The target was a GFA family protein from Phenylobacterium.

Target sequence: MLYRGGCKCGAVAFEVEGEIGEVIDCNCSVCKPKGYLHWFVPEAQVRMIRRPAELGEFTFNKHALRHRFCTTCGVSPFVEGPGTVAVNARCLEGVDPGALTVKPFDGASL

Starting nanobody, numbered sequentially rather than by an antibody scheme: QVQLVESGGGSVQAGGSLRLSCAASGSIFKIIAMGWFRQAPGKEREGVAALMRVVGITYYANSVKGRFTVSLDNAKNTVYLQMNSLKPEDTALYYCAAATVNSEPLSFGEWSDYWGQGTQVTVSA

The predicted pose of the binder on its target:
């Protein structure tokens, strides 16, 4: 299935090809305030429609994937690294978060 | 499917160092955490160290804190365990493990997704 997603203002827009299975809700100090519902997909299944030259980046440390956010509206639509994208399912058009199979991950206790 | 291959085990005298490596291949995009477990003869398997991939947060068993360091190279999909100041009590079969989106929540005693075959570490007095 083809999904479209992005930030609120439209400066970040992308498409994701695949089936949404379980999404991960991590309670750690980074993921919790950002409100992620992580949908992990291969990088090749994500196609950027609009990607600003000044796309925000946050990394907790050198081992982390790169957390991307829109510098205009502040929305965090995905996390990316070599070969992997964690799509924030809350940023997908036509996807009801309440209809997703959400798997809690206790990152705070690690 | 995810495959895990460990390397770097061996024999060393007490006080020595070893570095274990674990390369992940296959459907690696769904890995949320990687870590190391060990099992000494006659003992239960125990968690040693783990790293969450998305945020980089690490965890260590109390018995190895300050001596062992877990790290991840996302470009190579390889987790490492640097083991310093080794003691005879560290002698065990060391396993790489990975938790994915389809696994139970990550816990040192409850990982059930993917395991390597193990690499032996032997520390002589």
């Amino acid at each position: 299935m083809l999904y479209r997603g992005g930030c609120k203002c439209g400066a970040v827009a992308f498409e994701v090809e695949g089936e949404i299975g379980e999404v991960i809700d991590c309670n750690c100090s980074v993921c919790k305030p950002k409100g992620y519902l992580h949908w992990f997909v291969p990088e090749a299944q994500v196609r950027m429609i609009r990607r600003p030259a000044e796309l925000g980046e946050f990394t907790f440390n050198k081992h982390a994937l790169r957390h991307r956010f829109c510098t205009t509206c502040g929305v965090s639509p995905f996390v990316e690294g070599p070969g992997t994208v964690a799509v924030n399912a809350r940023c997908l058009e036509g996807v009801d978060p309440g209809a997703l199979t959400v798997k809690p991950f206790d990152g705070a206790s690690l | 499917q995810v495959q895990l291959v460990e390397s770097g085990g061996g024999s060393v005298q007490a006080g020595g160092s070893l570095r274990l490596s674990c390369a992940a291949s296959g459907s690696i995009f769904k890995i949320i955490a990687m870590g190391w477990f060990r099992q000494a003869p006659g003992k239960e398997r125990e968690g040693v160290a783990a790293l969450m991939r998305v945020v980089g947060i690490t965890y260590y068993a109390n018995s190895v804190k300050g001596r062992f360091t877990v790290s991840l190279d996302n470009a190579k999909n390889t987790v490492y365990l640097q083991m310093n100041s080794l003691k005879p009590e560290d002698t065990a079969l060391y396993y790489c493990a990975a938790a994915t989106v389809n696994s139970e929540p990550l816990s040192f005693g409850e990982w059930s997704d993917y395991w390597g075959q193990g690499t032996q570490v032997t520390v002589s007095a």

All structures and effects on binding described here were predicted by a model, and none was measured in the laboratory.

## Candidate 1

The nanobody received I31H, V54I, G56Q and V101L. I31 had grazed the target's F40, while both valines had rested against it. Backbone hydrogen bonds had joined V54 to target L65 and H67, G56 to N61, and V101 to K103.

The candidate ranked far worse than the starting design, which remained the current lead. No reliable complex emerged, so contacts could not explain the loss.

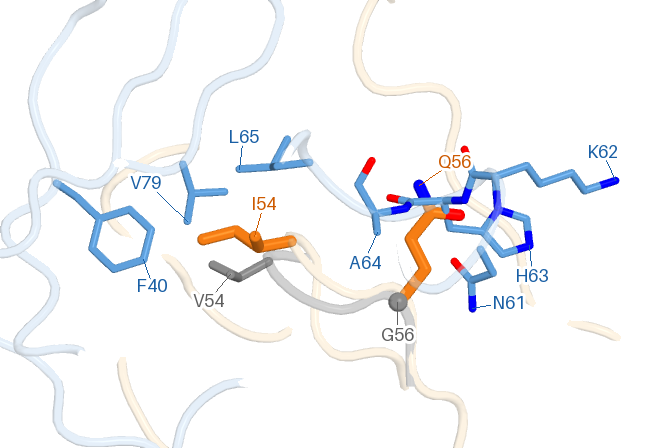
V54I and G56Q, overlaid on the starting pose near target F40, N61 and L65, with old side chains gray, new ones orange and target residues blue. Each close-up shows one of several predicted models, with close polar atoms joined by dashes; the text counts only contacts that most of the models share.

## Candidate 2

V55S and Y59M altered CDR2, where V55 had touched target C28 and V30, and Y59 had touched L110.

Predicted binding was much weaker. The nanobody could not be placed with confidence, and lost nonpolar contact was only a possible cause.

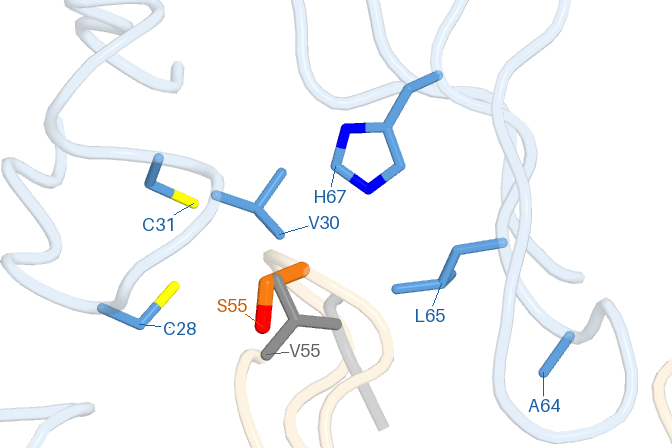
V55S beside target C28, V30 and C31.

## Candidate 3

F29W in CDR1 was paired with V54L in CDR2. F29 had lain against target F40, V41, P42 and T84, and the V54 side chain against F40.

The pair was predicted to strengthen binding, and this candidate became the current lead. W29 kept those neighbors except F40. L54 reached target H38 and V79 as well as F40, and the backbone hydrogen bond with target L65 passed from binder position 54 to R53. The longer leucine probably filled this largely hydrophobic site better, although neither mutation was tested alone.

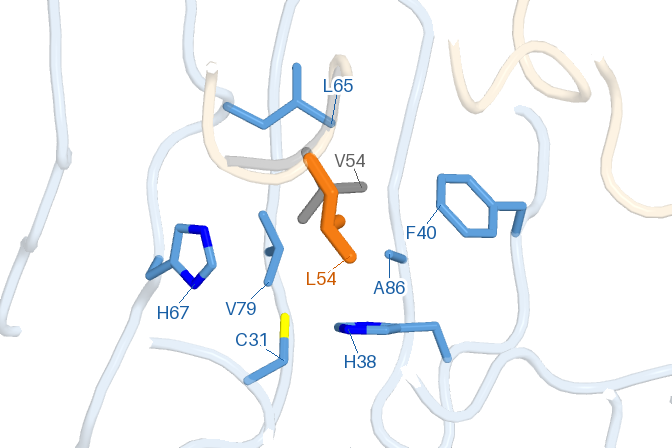
V54L among target H38, F40, L65 and V79.

## Candidate 4

The mutations were I32L, V55D, I57R and W111R. I32 had contacted target F40 and F105, V55 had met C28 and V30, and I57 had only brushed C28, G107 and L110. W111, in CDR3, had no lasting contact.

The calculation favored the candidate, and all four mutations entered the current lead. R57 hydrogen-bonded to target N27 and lay against C28, while D55 met C28 and F60. L32 kept the same partners, and R111 remained uninvolved. Binder I28, L54 and L106 gained contacts with target G83, C26 and I24, respectively. Arginine's reach and polar tip plausibly helped, but its share could not be separated.

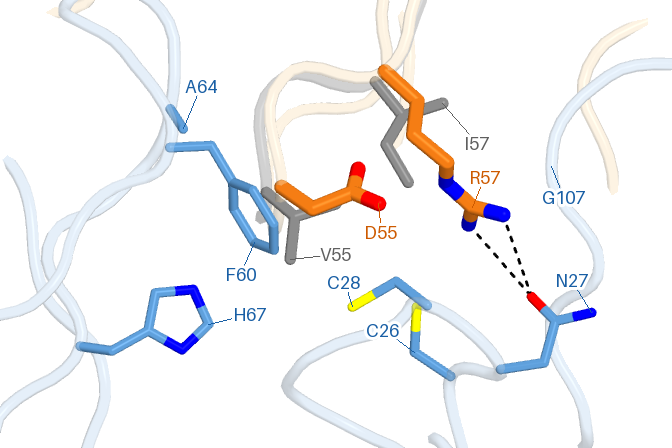
V55D and I57R near target N27, C28 and F60.

## Candidate 5

R53F, L54N, R57H and N102W came together. R53 had hydrogen-bonded to target L65 and T84, and R57 to N27. L54 had nestled against target C26, H38 and F40, while N102 had skimmed K103.

The set was strongly disfavored and gave no dependable binding geometry. A polar asparagine in a hydrophobic site and the removal of both arginines were plausible liabilities.

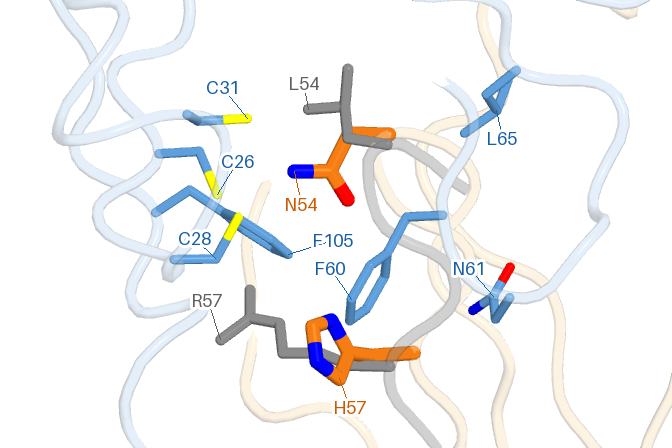
L54N and R57H near target C26, C28 and F60.

## Candidate 6

I28T changed a CDR1 residue that had touched target G83. R53L replaced the CDR2 arginine that had engaged target L65 and T84.

This candidate ranked worse than the current lead. T28 made no stable contact, and L53 held on to target L65 but lost the hydrogen bond to T84, which a leucine side chain cannot form. New contacts from binder R57 to target A108 and binder N74 to target P82 apparently did not compensate.

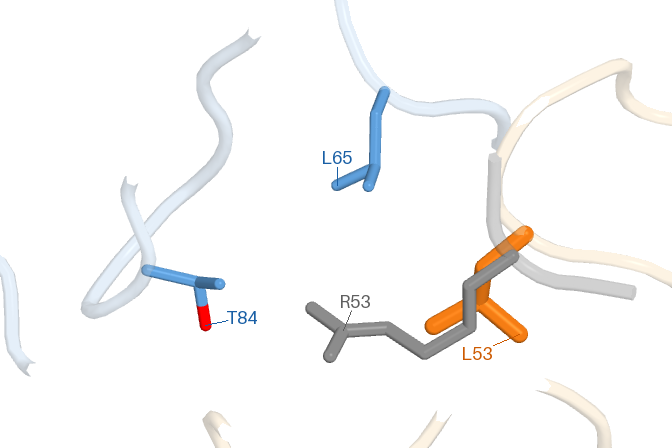
R53L beside target L65 and T84.

## Candidate 7

L32I and L54V restored two starting residues. L32 had leaned on target F40 and F105, and L54 on C26, H38 and F40.

The reversal was predicted to weaken binding greatly. I32 retained both partners, whereas V54 lost target C26 and H38, and its neighbors R53 and D55 lost packing against target L65 and F60. Together with candidate 3, this suggested that valine was too short for position 54.

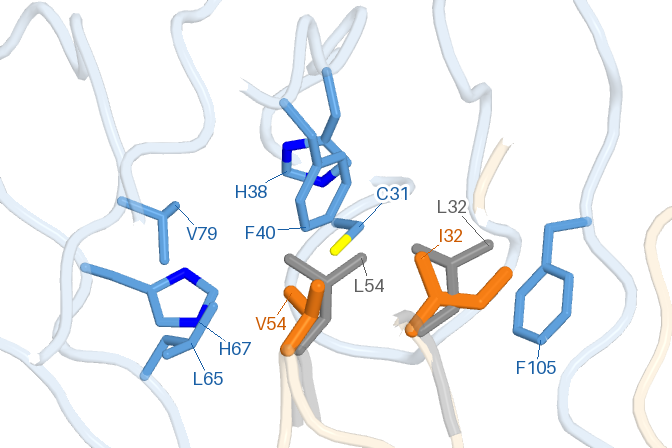
L54V and L32I near target H38, F40 and F105.

## Candidate 8

L32N and D55S were combined with S107T and F108L in CDR3. L32 had touched target F40 and F105, D55 had touched C28 and F60, and S107 had made only glancing contacts. F108 had lain against target A108 and L110, pairing its backbone with G107 and S109.

The candidate ranked far worse, and its placement was uncertain. An amide at position 32 may have suited the two aromatic rings poorly, though any of the mutations could have contributed.

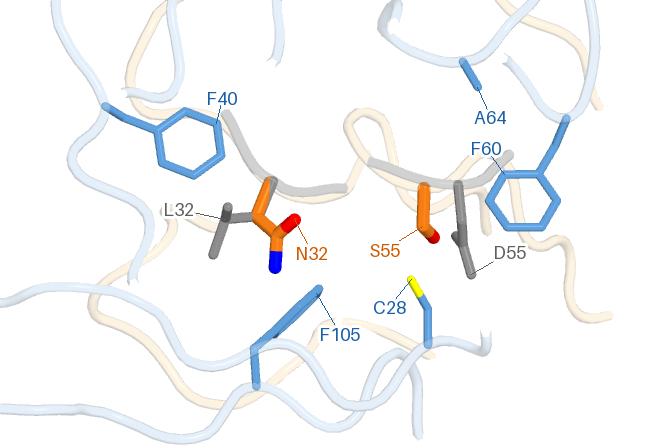
D55S and L32N, overlaid on the current lead's pose near target C28, F40, F60 and F105.

## Candidate 9

W29L, L32M, M52Y and V101E changed residues in all three CDRs. W29 had covered target V41, P42 and T84. L32, M52 and V101 had shared the surface formed by target I24, F40, F105 and G107.

Predicted binding was far weaker, with no trustworthy complex to inspect. Placing a charged glutamate against hydrophobic residues was one possible cause.

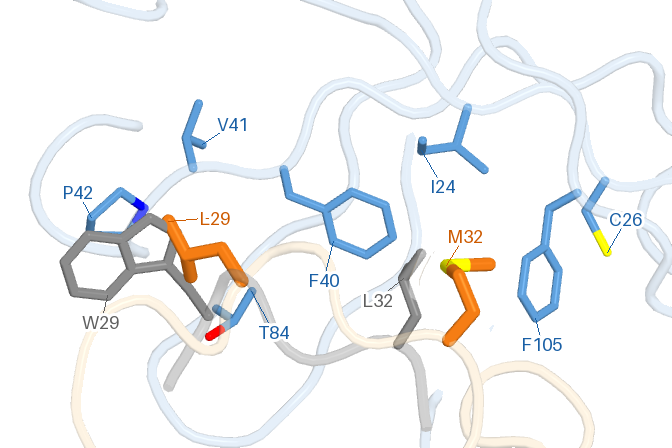
W29L and L32M near target F40, P42, T84 and F105.

## Candidate 10

This candidate carried I28T, W29Y, L54F and R57G. On the target, I28 had met G83; W29 had met V41, P42 and T84; L54 had met C26, H38 and F40; and R57 had met N27 and C28.

The calculation disfavored it. Y29 added target F40, and F54 spread across C31, H38, F40, L65, V79 and A86. However, T28 disengaged, G57 merely grazed target N61, and binder R53 lost its hydrogen bond to T84. Broader aromatic packing seemingly failed to offset these losses.

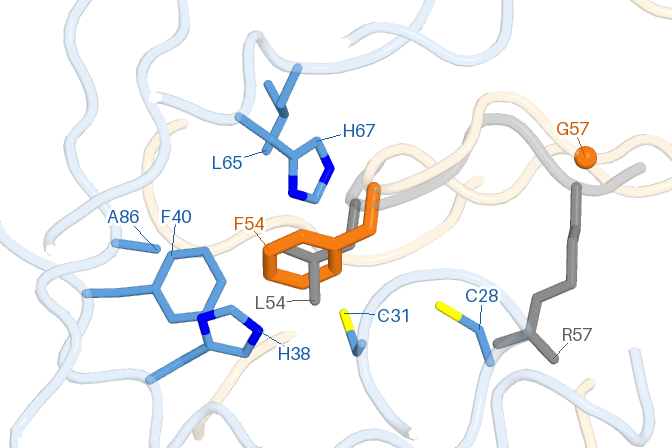
L54F and R57G near target C28, H38, F40 and L65.

## Candidate 11

I28V shortened the side chain that had reached target G83. S103G altered a CDR3 residue whose backbone had hydrogen-bonded to target K103.

Predicted binding was weaker. V28 no longer reached the target, while G103 preserved the backbone bond. Binder L106 lost target I24 and F105, perhaps because the flexible glycine loosened CDR3.

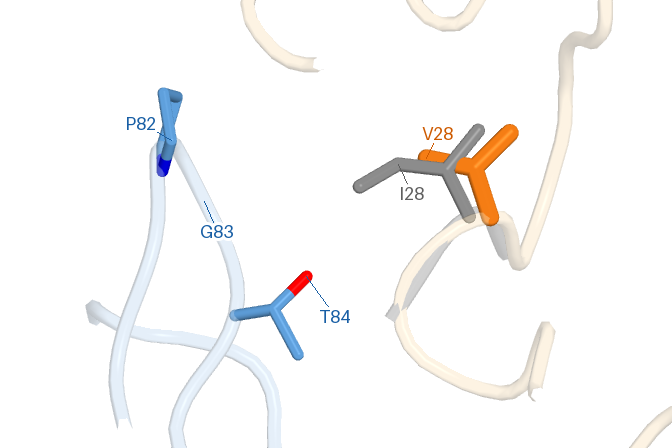
I28V beside target P82, G83 and T84.

## Candidate 12

L51Y, D55Q and R57S in CDR2 accompanied S107P. L51 had rested on target H63, D55 on C28 and F60, and R57 had bonded to N27. S107 had brushed target F105 and G107.

The result ranked far worse than the current lead. Q55 added a hydrogen bond to target G107, but Y51 and S57 made only marginal contacts and P107 none that lasted. Backbone bonds from binder R53 to target L65 and framework L72 to target H63 disappeared, suggesting that CDR2 was less well seated.

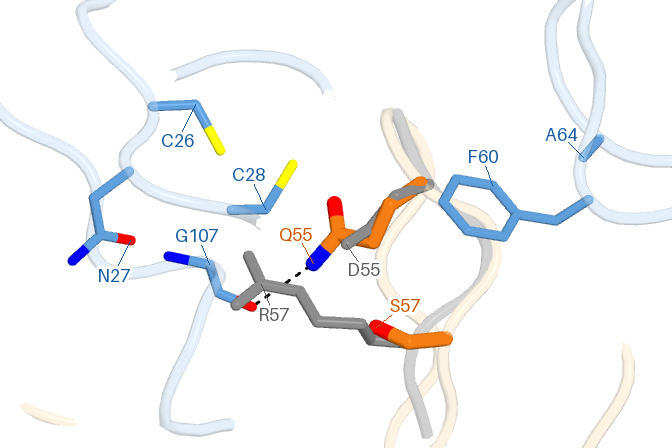
D55Q and R57S near target N27, C28, F60 and G107.

## Candidate 13

L54F was paired with E104K. L54 had occupied the site at target C26, H38 and F40. E104, in CDR3, had formed a salt bridge with target K103 while lying near the similarly charged E22.

The pair was heavily disfavored, and the model found no convincing arrangement. Because F54 had been accommodated in candidate 10, the charge reversal was the likelier cause: lysine could repel target K103 even while relieving repulsion from E22.

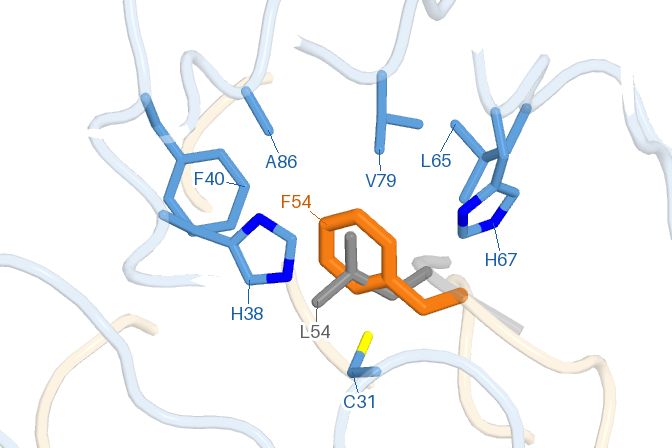
L54F among target H38, F40, L65 and V79.

## Candidate 14

The mutations were W29I, G56I, Y59F and L106Y. W29 had contacted target V41, P42 and T84, and G56 had skimmed N61 and A64. Y59 had touched target A108 and L110, and L106 had touched I24, K103 and F105.

Together they were predicted to weaken binding sharply. Without a reliable complex, crowding at position 56 and loss of the ring at 29 remained conjectures.

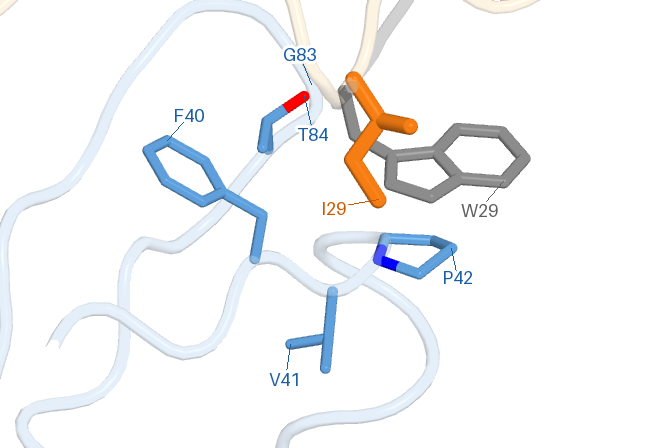
W29I beside target V41, P42 and T84.

## Candidate 15

W29Y exchanged the ring facing target V41, P42 and T84. F108L changed the residue that had run along target G107 through L110.

Predicted binding was essentially unchanged, and the current lead was retained. Y29 kept tryptophan's partners and added target F40, whereas L108 made no persistent contact and binder I28 lost target G83. Either the lost contacts mattered little or tyrosine compensated for them.

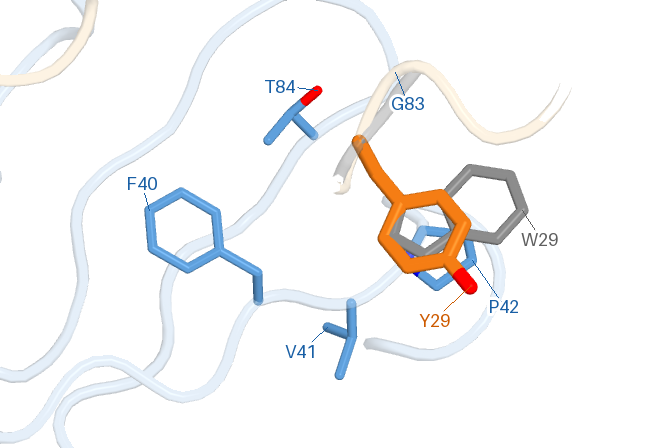
W29Y beside target F40, V41, P42 and T84.

## Candidate 16

R53T and F108Q replaced the arginine that had bonded to target L65 and T84 and the phenylalanine that had engaged G107 through L110.

The candidate ranked far worse. T53 kept target L65 but not T84, Q108 disengaged, and binder L106 lost target I24 and K103. Since candidate 15 had tolerated losing the contacts of F108, the missing arginine was a plausible cause, although glutamine may also have disturbed CDR3.

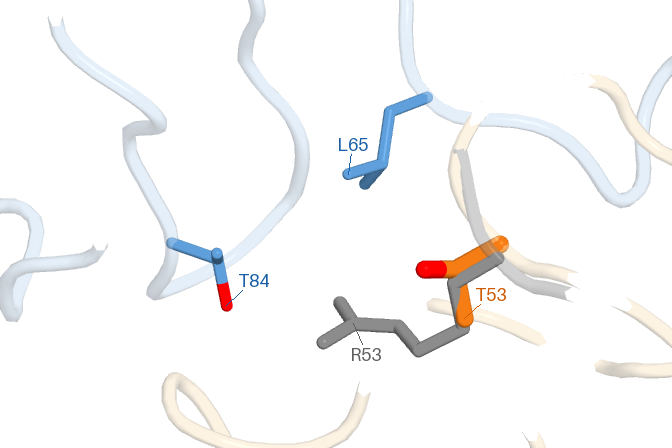
R53T beside target L65 and T84.

## The resulting design

Candidate 4 was the best overall and ranked far better than the start, carrying F29W, I32L, V54L, V55D, I57R and W111R.

Final sequence: QVQLVESGGGSVQAGGSLRLSCAASGSIWKILAMGWFRQAPGKEREGVAALMRLDGRTYYANSVKGRFTVSLDNAKNTVYLQMNSLKPEDTALYYCAAATVNSEPLSFGERSDYWGQGTQVTVSA

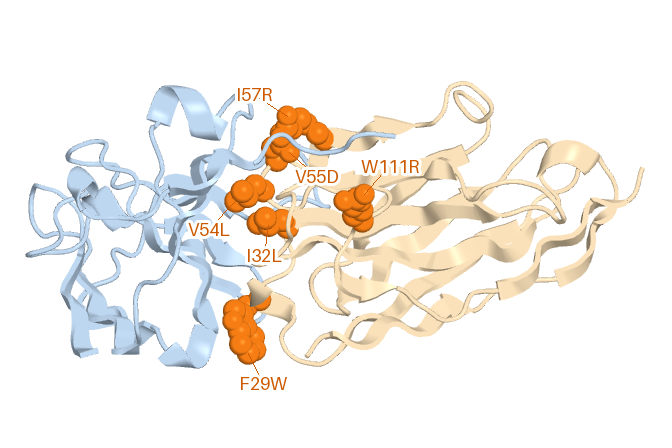
The final complex, with the target pale blue, the binder pale orange and side chains that differ from the start as orange spheres.

## What the target wants

The predictions favored hydrophobic coverage of target I24, F40 and F105, supplied by binder L32, M52, V101 and L106. The best-supported preference was leucine at binder position 54, which reached target C26, H38 and F40. Valine appeared too short there, and phenylalanine occurred only in disfavored combinations. An aromatic residue at binder position 29, tryptophan or possibly tyrosine, suited target V41, P42 and T84.

Around this core, the favored design had arginines at 53 and 57 bonding to target T84 and N27, glutamate at 104 pairing with target K103, and CDR2 backbone bonds to target L65 and H67. The contacts of binder I28 and F108 were less clearly needed.

The calculation disfavored candidates that put polar residues at binder positions 32, 54 or 101, replaced either of those arginines, or reversed the charge at 104. Because every candidate combined mutations, these preferences remain inferences about predicted binding.